Side-chain substitutions in a minibinder against a nicotinamide-nucleotide amidohydrolase family protein

The target is a nicotinamide-nucleotide amidohydrolase family protein from Methanomassiliicoccales, possibly a single domain of it, and the starting design is a 64-residue minibinder. All structures and effects described here come from computational prediction, with no measurement of binding.

Target sequence: MAASDLQELMLEKGLTLSLAESCTGGMISSSITDRPGSSAYFIGSAITYSNQSKISILGVRPETISEFGAVSRETSVEMALGASRIFDTDISASVTGIAGPDGGSVSKPIGTVWMTVTDGSRCISSVFHFDGNRDDIRTNSANALIDMIIDFVKGVL

Starting design: MKRRIRINEDITATIEPEGDGLWAHVELRADGKSLPVSAFITDPDLLDIAIARQVRHLERRAAQ

Predicted structure:
Amino acid sequence: MAASDLQELMLEKGLTLSLAESCTGGMISSSITDRPGSSAYFIGSAITYSNQSKISILGVRPETISEFGAVSRETSVEMALGASRIFDTDISASVTGIAGPDGGSVSKPIGTVWMTVTDGSRCISSVFHFDGNRDDIRTNSANALIDMIIDFVKGVL
Amino acid sequence: MKRRIRINEDITATIEPEGDGLWAHVELRADGKSLPVSAFITDPDLLDIAIARQVRHLERRAAQ
């Protein structure tokens, strides 16, 4: 699992991490904290499963959700920046998506997942289209976000 | 201005400005199939990272 590679990198660089999770329900945070020593770099996460919790906890604008939806680049950016502000971490990342079995549409089918990684000012956002059932989509999202954080830290910092 | 970059035999990237940022649209075409993935970056210095991540993602999908 990529969580051990993430831990080595973050400790080597002396960087801190926070997360904003939604469809993954805390799986990414759990994967990180399973490893002893993760408290040295992992500060915390917000599991903002509902639209209202994205607004009230992470400061996602209601207009962003109404215009672009909860599963969108715009929402994922605001979630990541919200986590960055709340936890005051060097690196922050977000995930929001449609894990199924319900909730998909033609434009955003089941398996559509938006992710953003930020250092508080610069952002990389990516959309993924994962196959499989709910467990597959959630697990693949967790692995993809961890990899995305690793790539960001290696290439930017 | 839209820009197209050939990454390898099967993979191309299209760079497209939007507002203050850049889209990187990466597509793998092989065996009559097309697999697209996209990322949006707020700083041009992030472009190579975004493309590399997308390429790696598509290569994993294609291998499955």

The binder's fourth strand pairs with a target strand, with backbone hydrogen bonds from binder Ser38, Phe40 and Thr42 to target Val127, Ser125 and Cys123. Alongside, the binder's helix lays Leu46 and Ile49 against target Ile124 and a neighboring target helix. Binder Arg53 and Arg56 form salt bridges with target Asp151, and Arg60 with Asp147. Across the sheet, binder Glu18 and Phe40 meet target Arg73, and binder Trp23 rests on target Trp114.

Each mutant is built on and compared with the baseline, the best design so far. All substitutions are in the binder, and residues numbered above 64 always belong to the target.

Mutant 1. R4E with I49L leaves predicted binding about the same. Arg4, on the first strand, has no steady target contact, while Ile49 lies against target Ile124, Asp151, Gly155 and Val156. Leucine keeps the hydrophobic character but moves the branch point. The mutant cannot be placed reliably, so its contacts are unknown, and the starting design remains the baseline.

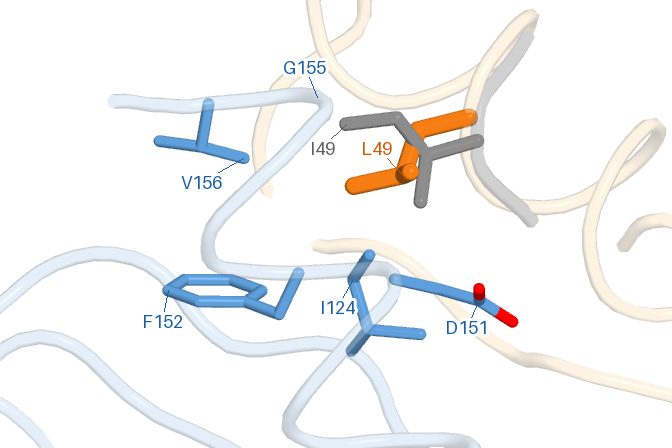
I49L near target Ile124, Asp151, Gly155 and Val156, with the old side chain in gray, the new one in orange and target residues in blue. Each close-up shows one of several predicted models, with close polar atoms joined by dashes; the description keeps to bonds found in a majority of the models.

Mutant 2. F40Y, I41L and H57D together rank level with the baseline. In the pairing strand, Phe40 touches target Arg73 and Ile41 touches Ile124; in the helix, His57 touches Phe128. The strand substitutions are conservative, whereas aspartate trades a ring for a negative charge. No trustworthy pose shows how they are accommodated, and none is kept.

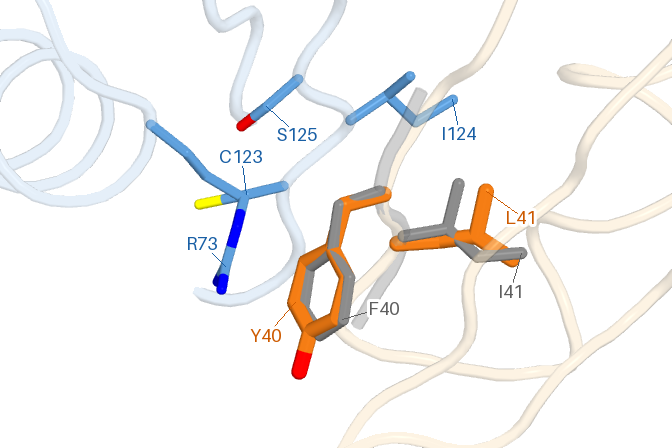
F40Y and I41L with target Arg73, Ile124 and Ser125.

Mutant 3. R53I is predicted to strengthen binding greatly. Arg53 lies along target Asp147, Met148 and Asp151. Isoleucine gives up the salt bridge to Asp151, still touches that residue and Met148, and adds Ile124 and Phe128. Binder His57 gains contact with His129, including a hydrogen bond to its backbone, and Arg56 now touches Asp147. The likely lesson is that this spot is a hydrophobic patch despite the nearby acids, and that covering it is worth more than an ion pair. This mutant becomes the baseline.

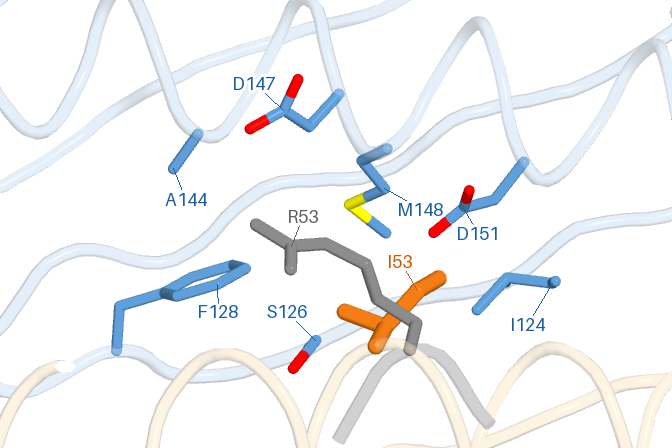
R53I among target Ile124, Phe128, Met148 and Asp151.

Mutant 4. L35T, I53R and Q54V make predicted binding far weaker. In the baseline, Leu35 on the fourth strand rests on target His129, and Gln54 in the helix only grazes Ser126. No reliable pose emerges. Restoring arginine undoes the previous gain and could explain the drop, which leaves the other two substitutions unjudged.

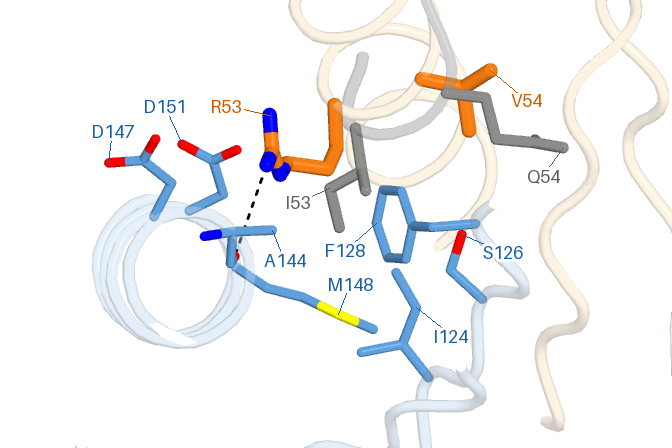
I53R and Q54V near target Ser126, Phe128, Met148 and Asp151.

Mutant 5. The pair E18D and L46K ranks far lower. Glu18, on the second strand, forms a salt bridge with target Arg73, and Leu46 sits on Ile124 and Phe152. Aspartate may be too short for the bridge, and lysine brings a charge to a nonpolar surface. Either could be responsible, and the mutant's placement is too uncertain to decide.

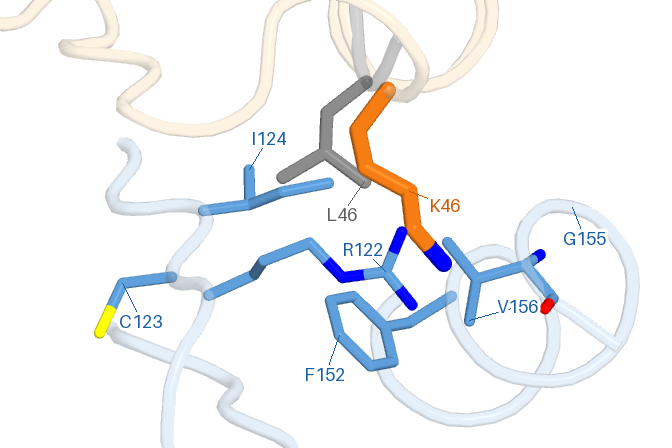
L46K, laid onto the baseline pose, near target Ile124 and Phe152.

Mutant 6. T42S underperforms by a wide margin in silico. Thr42, in the loop after the pairing strand, hydrogen-bonds to the backbone of target Cys123 and packs against that residue. Serine keeps the hydroxyl and lacks only a methyl group, yet the complex is no longer placed with confidence. That methyl probably supplies packing or steadies the hydrogen-bonding geometry.

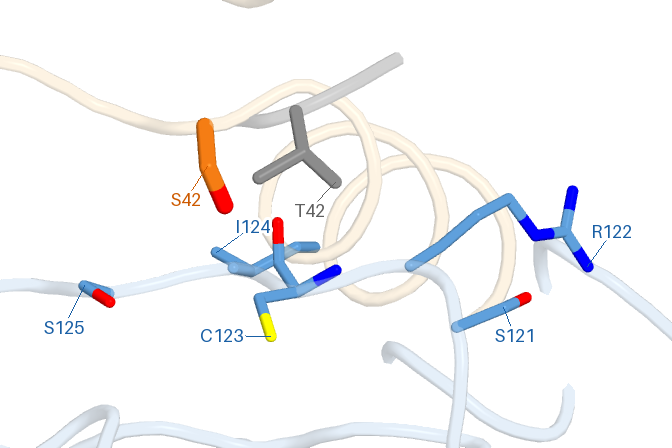
T42S, laid onto the baseline pose, beside target Cys123.

Mutant 7. With L35T and I53T, predicted binding is plainly weaker. Thr35 loses leucine's contact with target His129, and binder Arg61 stops packing there too. Thr53 still touches Met148 and hydrogen-bonds to Asp151, but no longer reaches Ile124 or Phe128. Threonine is branched like isoleucine but smaller and polar, so lost hydrophobic contact is a plausible cause, at either position or both.

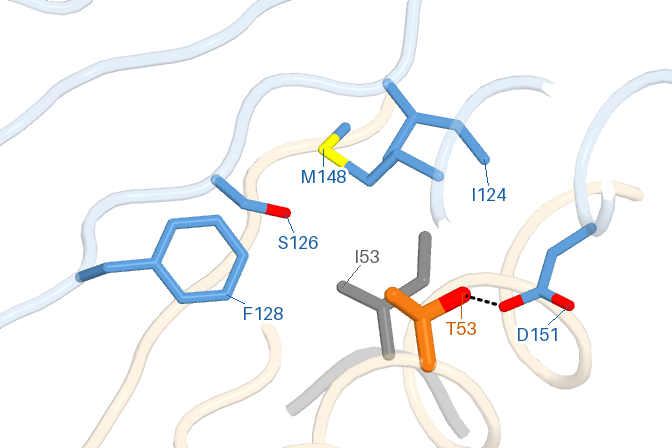
I53T with target Ile124, Phe128, Met148 and Asp151.

Mutant 8. H57Y is predicted to weaken binding sharply. In the baseline helix, His57 nestles against target Phe128, His129 and Phe130 and hydrogen-bonds to the His129 backbone. Tyrosine is longer and has no ring nitrogen, so it probably cannot reproduce that fit, although there is no dependable pose to check.

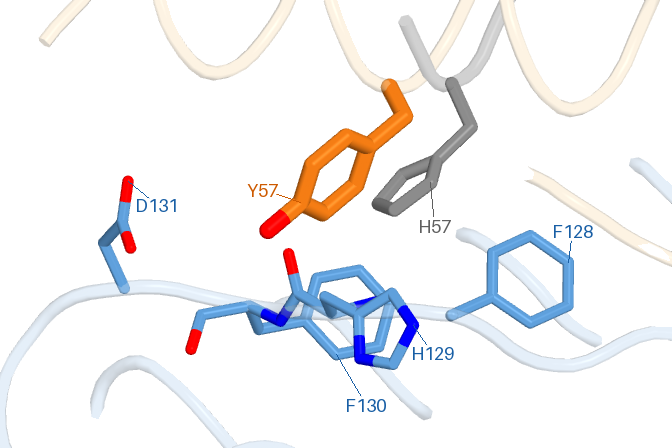
H57Y, laid onto the baseline pose, near target Phe128, His129 and Phe130.

Mutant 9. Combining I49S with I53K puts the design far below the baseline. These isoleucines lie one helical turn apart, and both touch target Ile124 and Asp151. The mutant's pose is unresolved, but a small polar residue and a charged one would presumably strip the helix of much of its hydrophobic face.

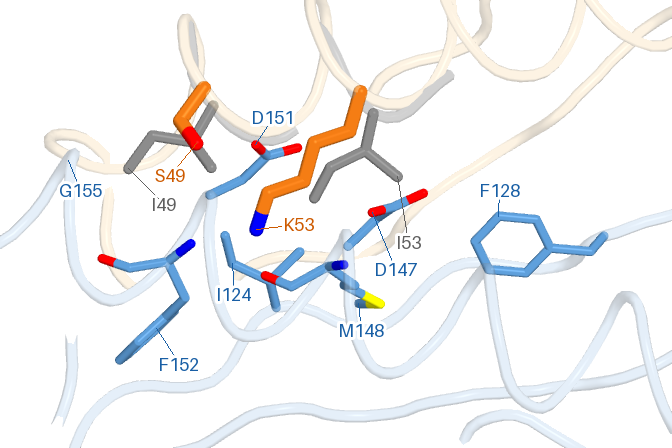
I49S and I53K, laid onto the baseline pose, near target Ile124, Phe128 and Asp151.

Mutant 10. L46I and I53E also give much weaker predicted binding, and no reliable pose. Isoleucine changes the shape presented to target Ile124 and Phe152 at position 46. Glutamate at 53 would put a negative charge on the hydrophobic patch, close to Asp147 and Asp151. That is the likelier culprit, though it is not tested alone.

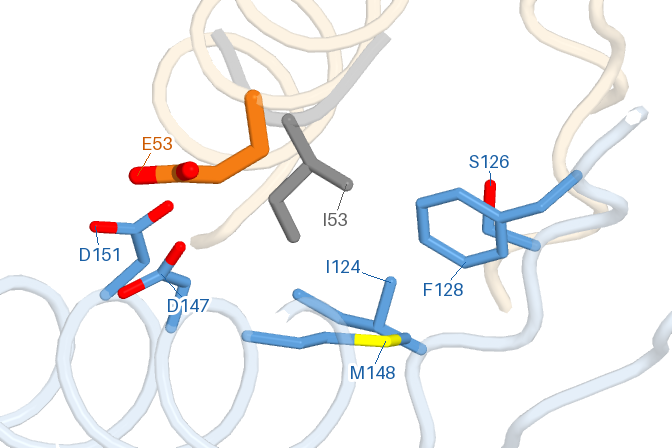
I53E, laid onto the baseline pose, near target Phe128, Asp147, Met148 and Asp151.

Mutant 11. S38D, A39V and A50M rank far lower as a group. Ser38 pairs through its backbone with target Val127, Ala39 fits against Ser126, and Ala50 in the helix brushes Ile124. Larger side chains may crowd the two alanine sites, and aspartate tends to suit strands poorly. With the pose uncertain, these explanations cannot be separated.

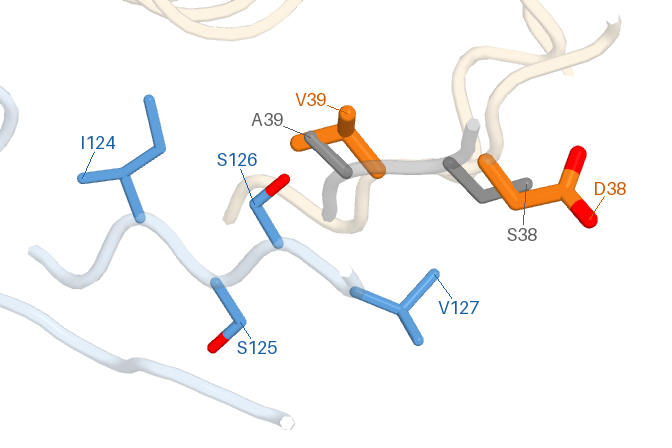
S38D and A39V beside target Ser126 and Val127.

Mutant 12. Q64D has no appreciable effect on predicted binding. The binder's last residue only grazes target Asp131 as glutamine and has no steady contact as aspartate. The terminus appears to contribute little, and the substitution is not kept.

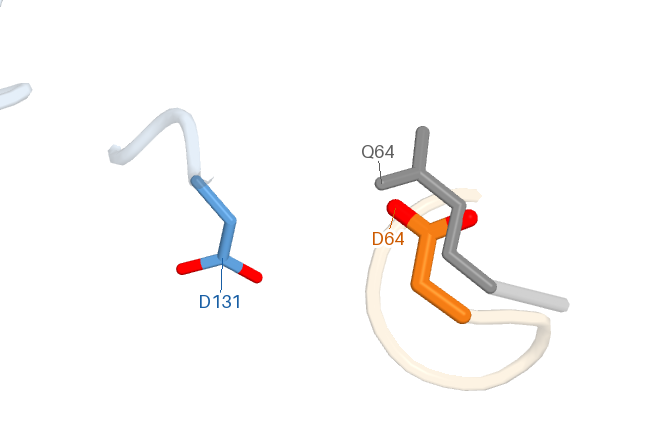
Q64D near target Asp131.

Mutant 13. D43N performs about as well as the baseline in silico. This loop residue touches target Arg122 whether charged or neutral. Binder Asp45 gains a salt bridge to Arg122 and Leu46 also reaches it, while the helix loses contacts with Phe152, Asp151 and Phe128. Gains and losses may cancel, and the baseline stands.

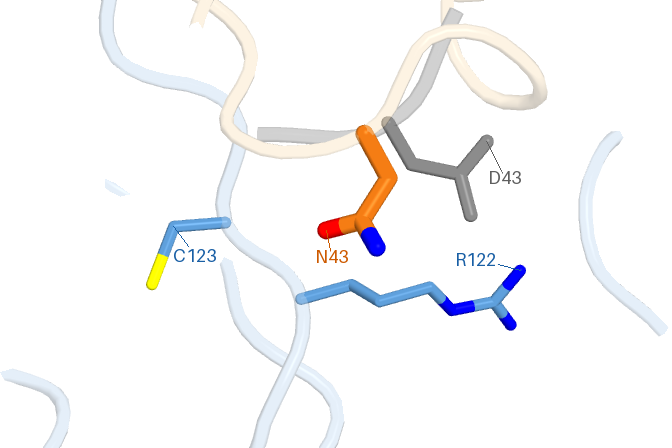
D43N beside target Arg122 and Cys123.

Mutant 14. F40R with I53M is predicted to weaken binding severely. Arginine replaces a ring resting on target Arg73, setting like charges side by side. Methionine keeps position 53 hydrophobic but is longer and more flexible than isoleucine. Charge repulsion and a poorer fit are both possible, and no credible pose distinguishes them.

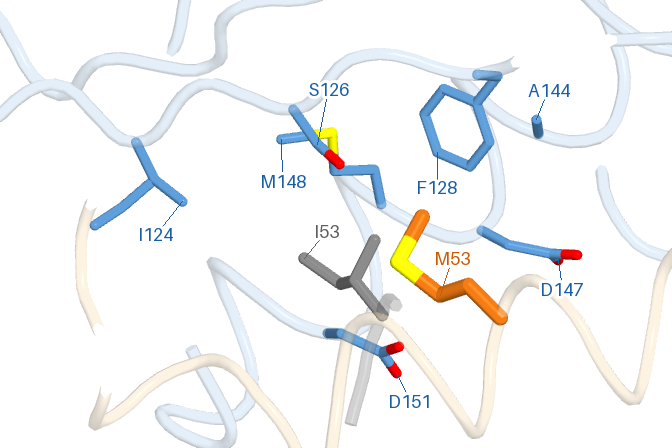
I53M near target Ile124, Phe128, Met148 and Asp151.

Mutant 15. V37A, S38E and I41V make predicted binding plainly stronger. All lie in the pairing strand. Ala37 drops a marginal contact with target Val127, Glu38 keeps the backbone pairing with it, and Val41 still touches Ile124. In the helix, Leu46 gains Val156 while Arg56 loses Asp147. The helix may settle a little differently, but the contacts do not clearly explain the gain or single out a substitution. All three enter the new baseline.

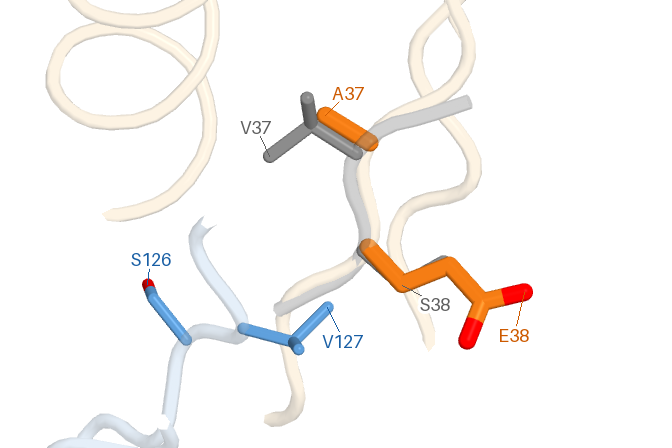
V37A and S38E beside target Ser126 and Val127.

Mutant 16. F40Y, this time alone, ranks about the same. Tyrosine preserves both the packing on target Arg73 and the backbone pairing with Ser125. The ring seems to do the work, with the hydroxyl adding nothing evident, and phenylalanine stays.

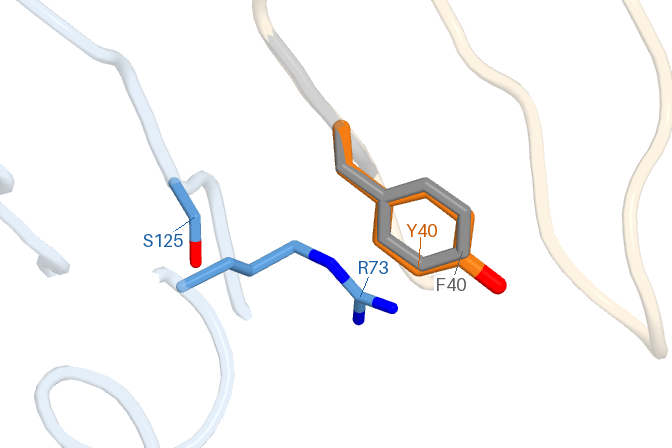
F40Y with target Arg73 and Ser125.

Mutant 17. L46M, I53Y and R61E underperform heavily in silico. Met46 keeps leucine's partners. Tyr53 retains target Phe128 and Asp151, adds Asp147 and Met148, and hydrogen-bonds to the Ala144 backbone. Glu61, late in the helix, loses arginine's salt bridge to Asp131 and its packing and hydrogen bond with His129. Elsewhere, Ala39 leaves Ser126, Ile49 leaves Asp151, and Gln54 switches its hydrogen bond from Val127 to Ser126. The charge reversal may be costly, or the bulky tyrosine may displace the helix; extra contacts at one position do not ensure a better design.

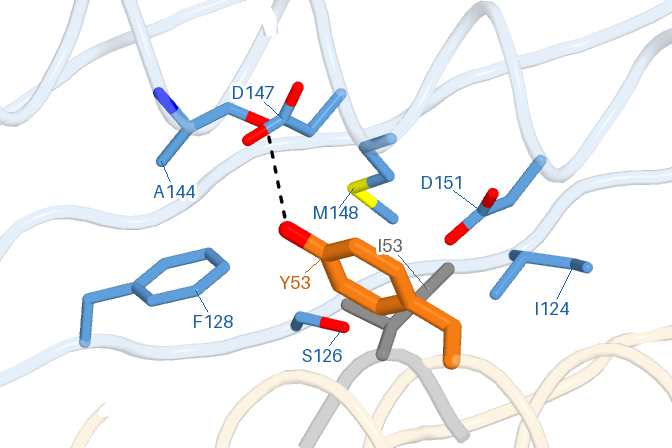
I53Y among target Phe128, Ala144, Asp147, Met148 and Asp151.

Mutant 18. Predicted binding is essentially unchanged by D45E. Asp45, at the start of the helix, has no steady partner, while the longer glutamate forms a salt bridge with target Arg122. An ion pair at the rim probably gains little over contact with water, and the substitution is not carried forward.

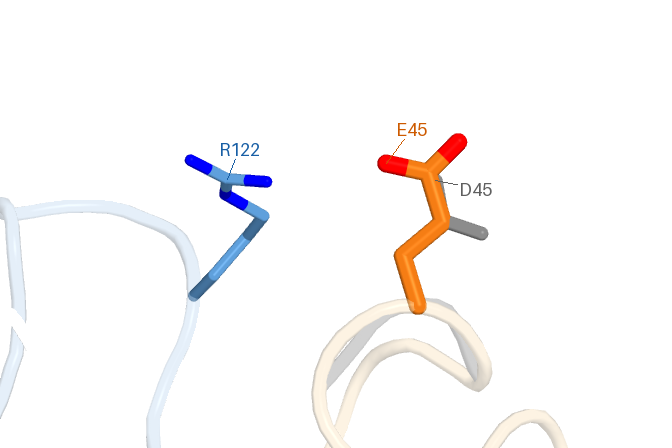
D45E with target Arg122.

Mutant 19. P36G with Q54V plainly outperforms the baseline in silico. Strand position 36 only brushes target His129, before and after. Val54 gives up glutamine's hydrogen bond to the Val127 backbone and lightly touches Ser126. Binder Glu38 gains a backbone hydrogen bond to Ser126 and packs against Val127. Removing the rigid proline or shortening residue 54 may let the strands fit more closely, though neither is isolated. The drop in mutant 4 therefore need not reflect Q54V. Both substitutions are kept.

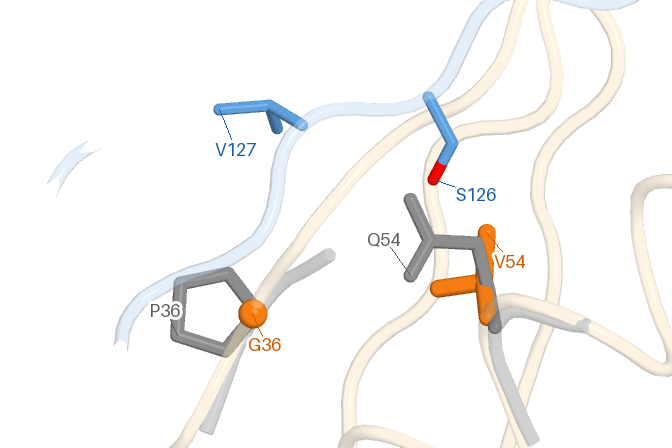
P36G and Q54V near target Ser126 and Val127.

Mutant 19 is the best design overall, carrying P36G, V37A, S38E, I41V, R53I and Q54V. It ranks far higher than the start, and its interface is predicted with confidence.

Final design: MKRRIRINEDITATIEPEGDGLWAHVELRADGKSLGAEAFVTDPDLLDIAIAIVVRHLERRAAQ

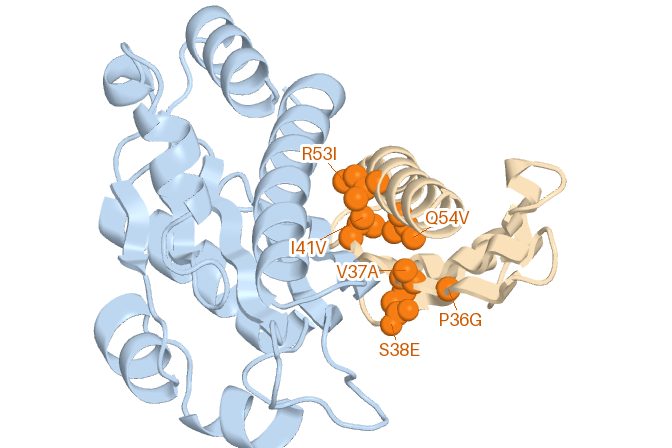
The final complex, with the target in pale blue, the binder in pale orange and side chains that differ from the start as orange spheres.

For this target, the predictions favor a strand paired along target Cys123 to Val127, with a helix covering the hydrophobic surface beside it. In the binder's strand, they favor an aromatic ring at 40 against target Arg73 and a branched aliphatic residue at 41, followed by threonine at 42, where even serine is costly. In the helix, they favor Leu46, Ile49 and especially Ile53 over target Ile124, Phe128, Met148 and Val156, with histidine at 57 reaching the His129 backbone.

Around this core, the best design keeps binder Glu18 opposite target Arg73, and Arg56, Arg60 and Arg61 opposite Asp151, Asp147 and Asp131. Changes at 43, 45 and 64 make little predicted difference. The predictions argue against arginine at 53 and tyrosine at 57. Less certainly, since the substitutions come in groups, they disfavor polar or charged residues on the helix's hydrophobic face, longer or bulkier ones at 53, enlarging Ala39 or Ala50, a positive charge at 40 and a negative one at 61.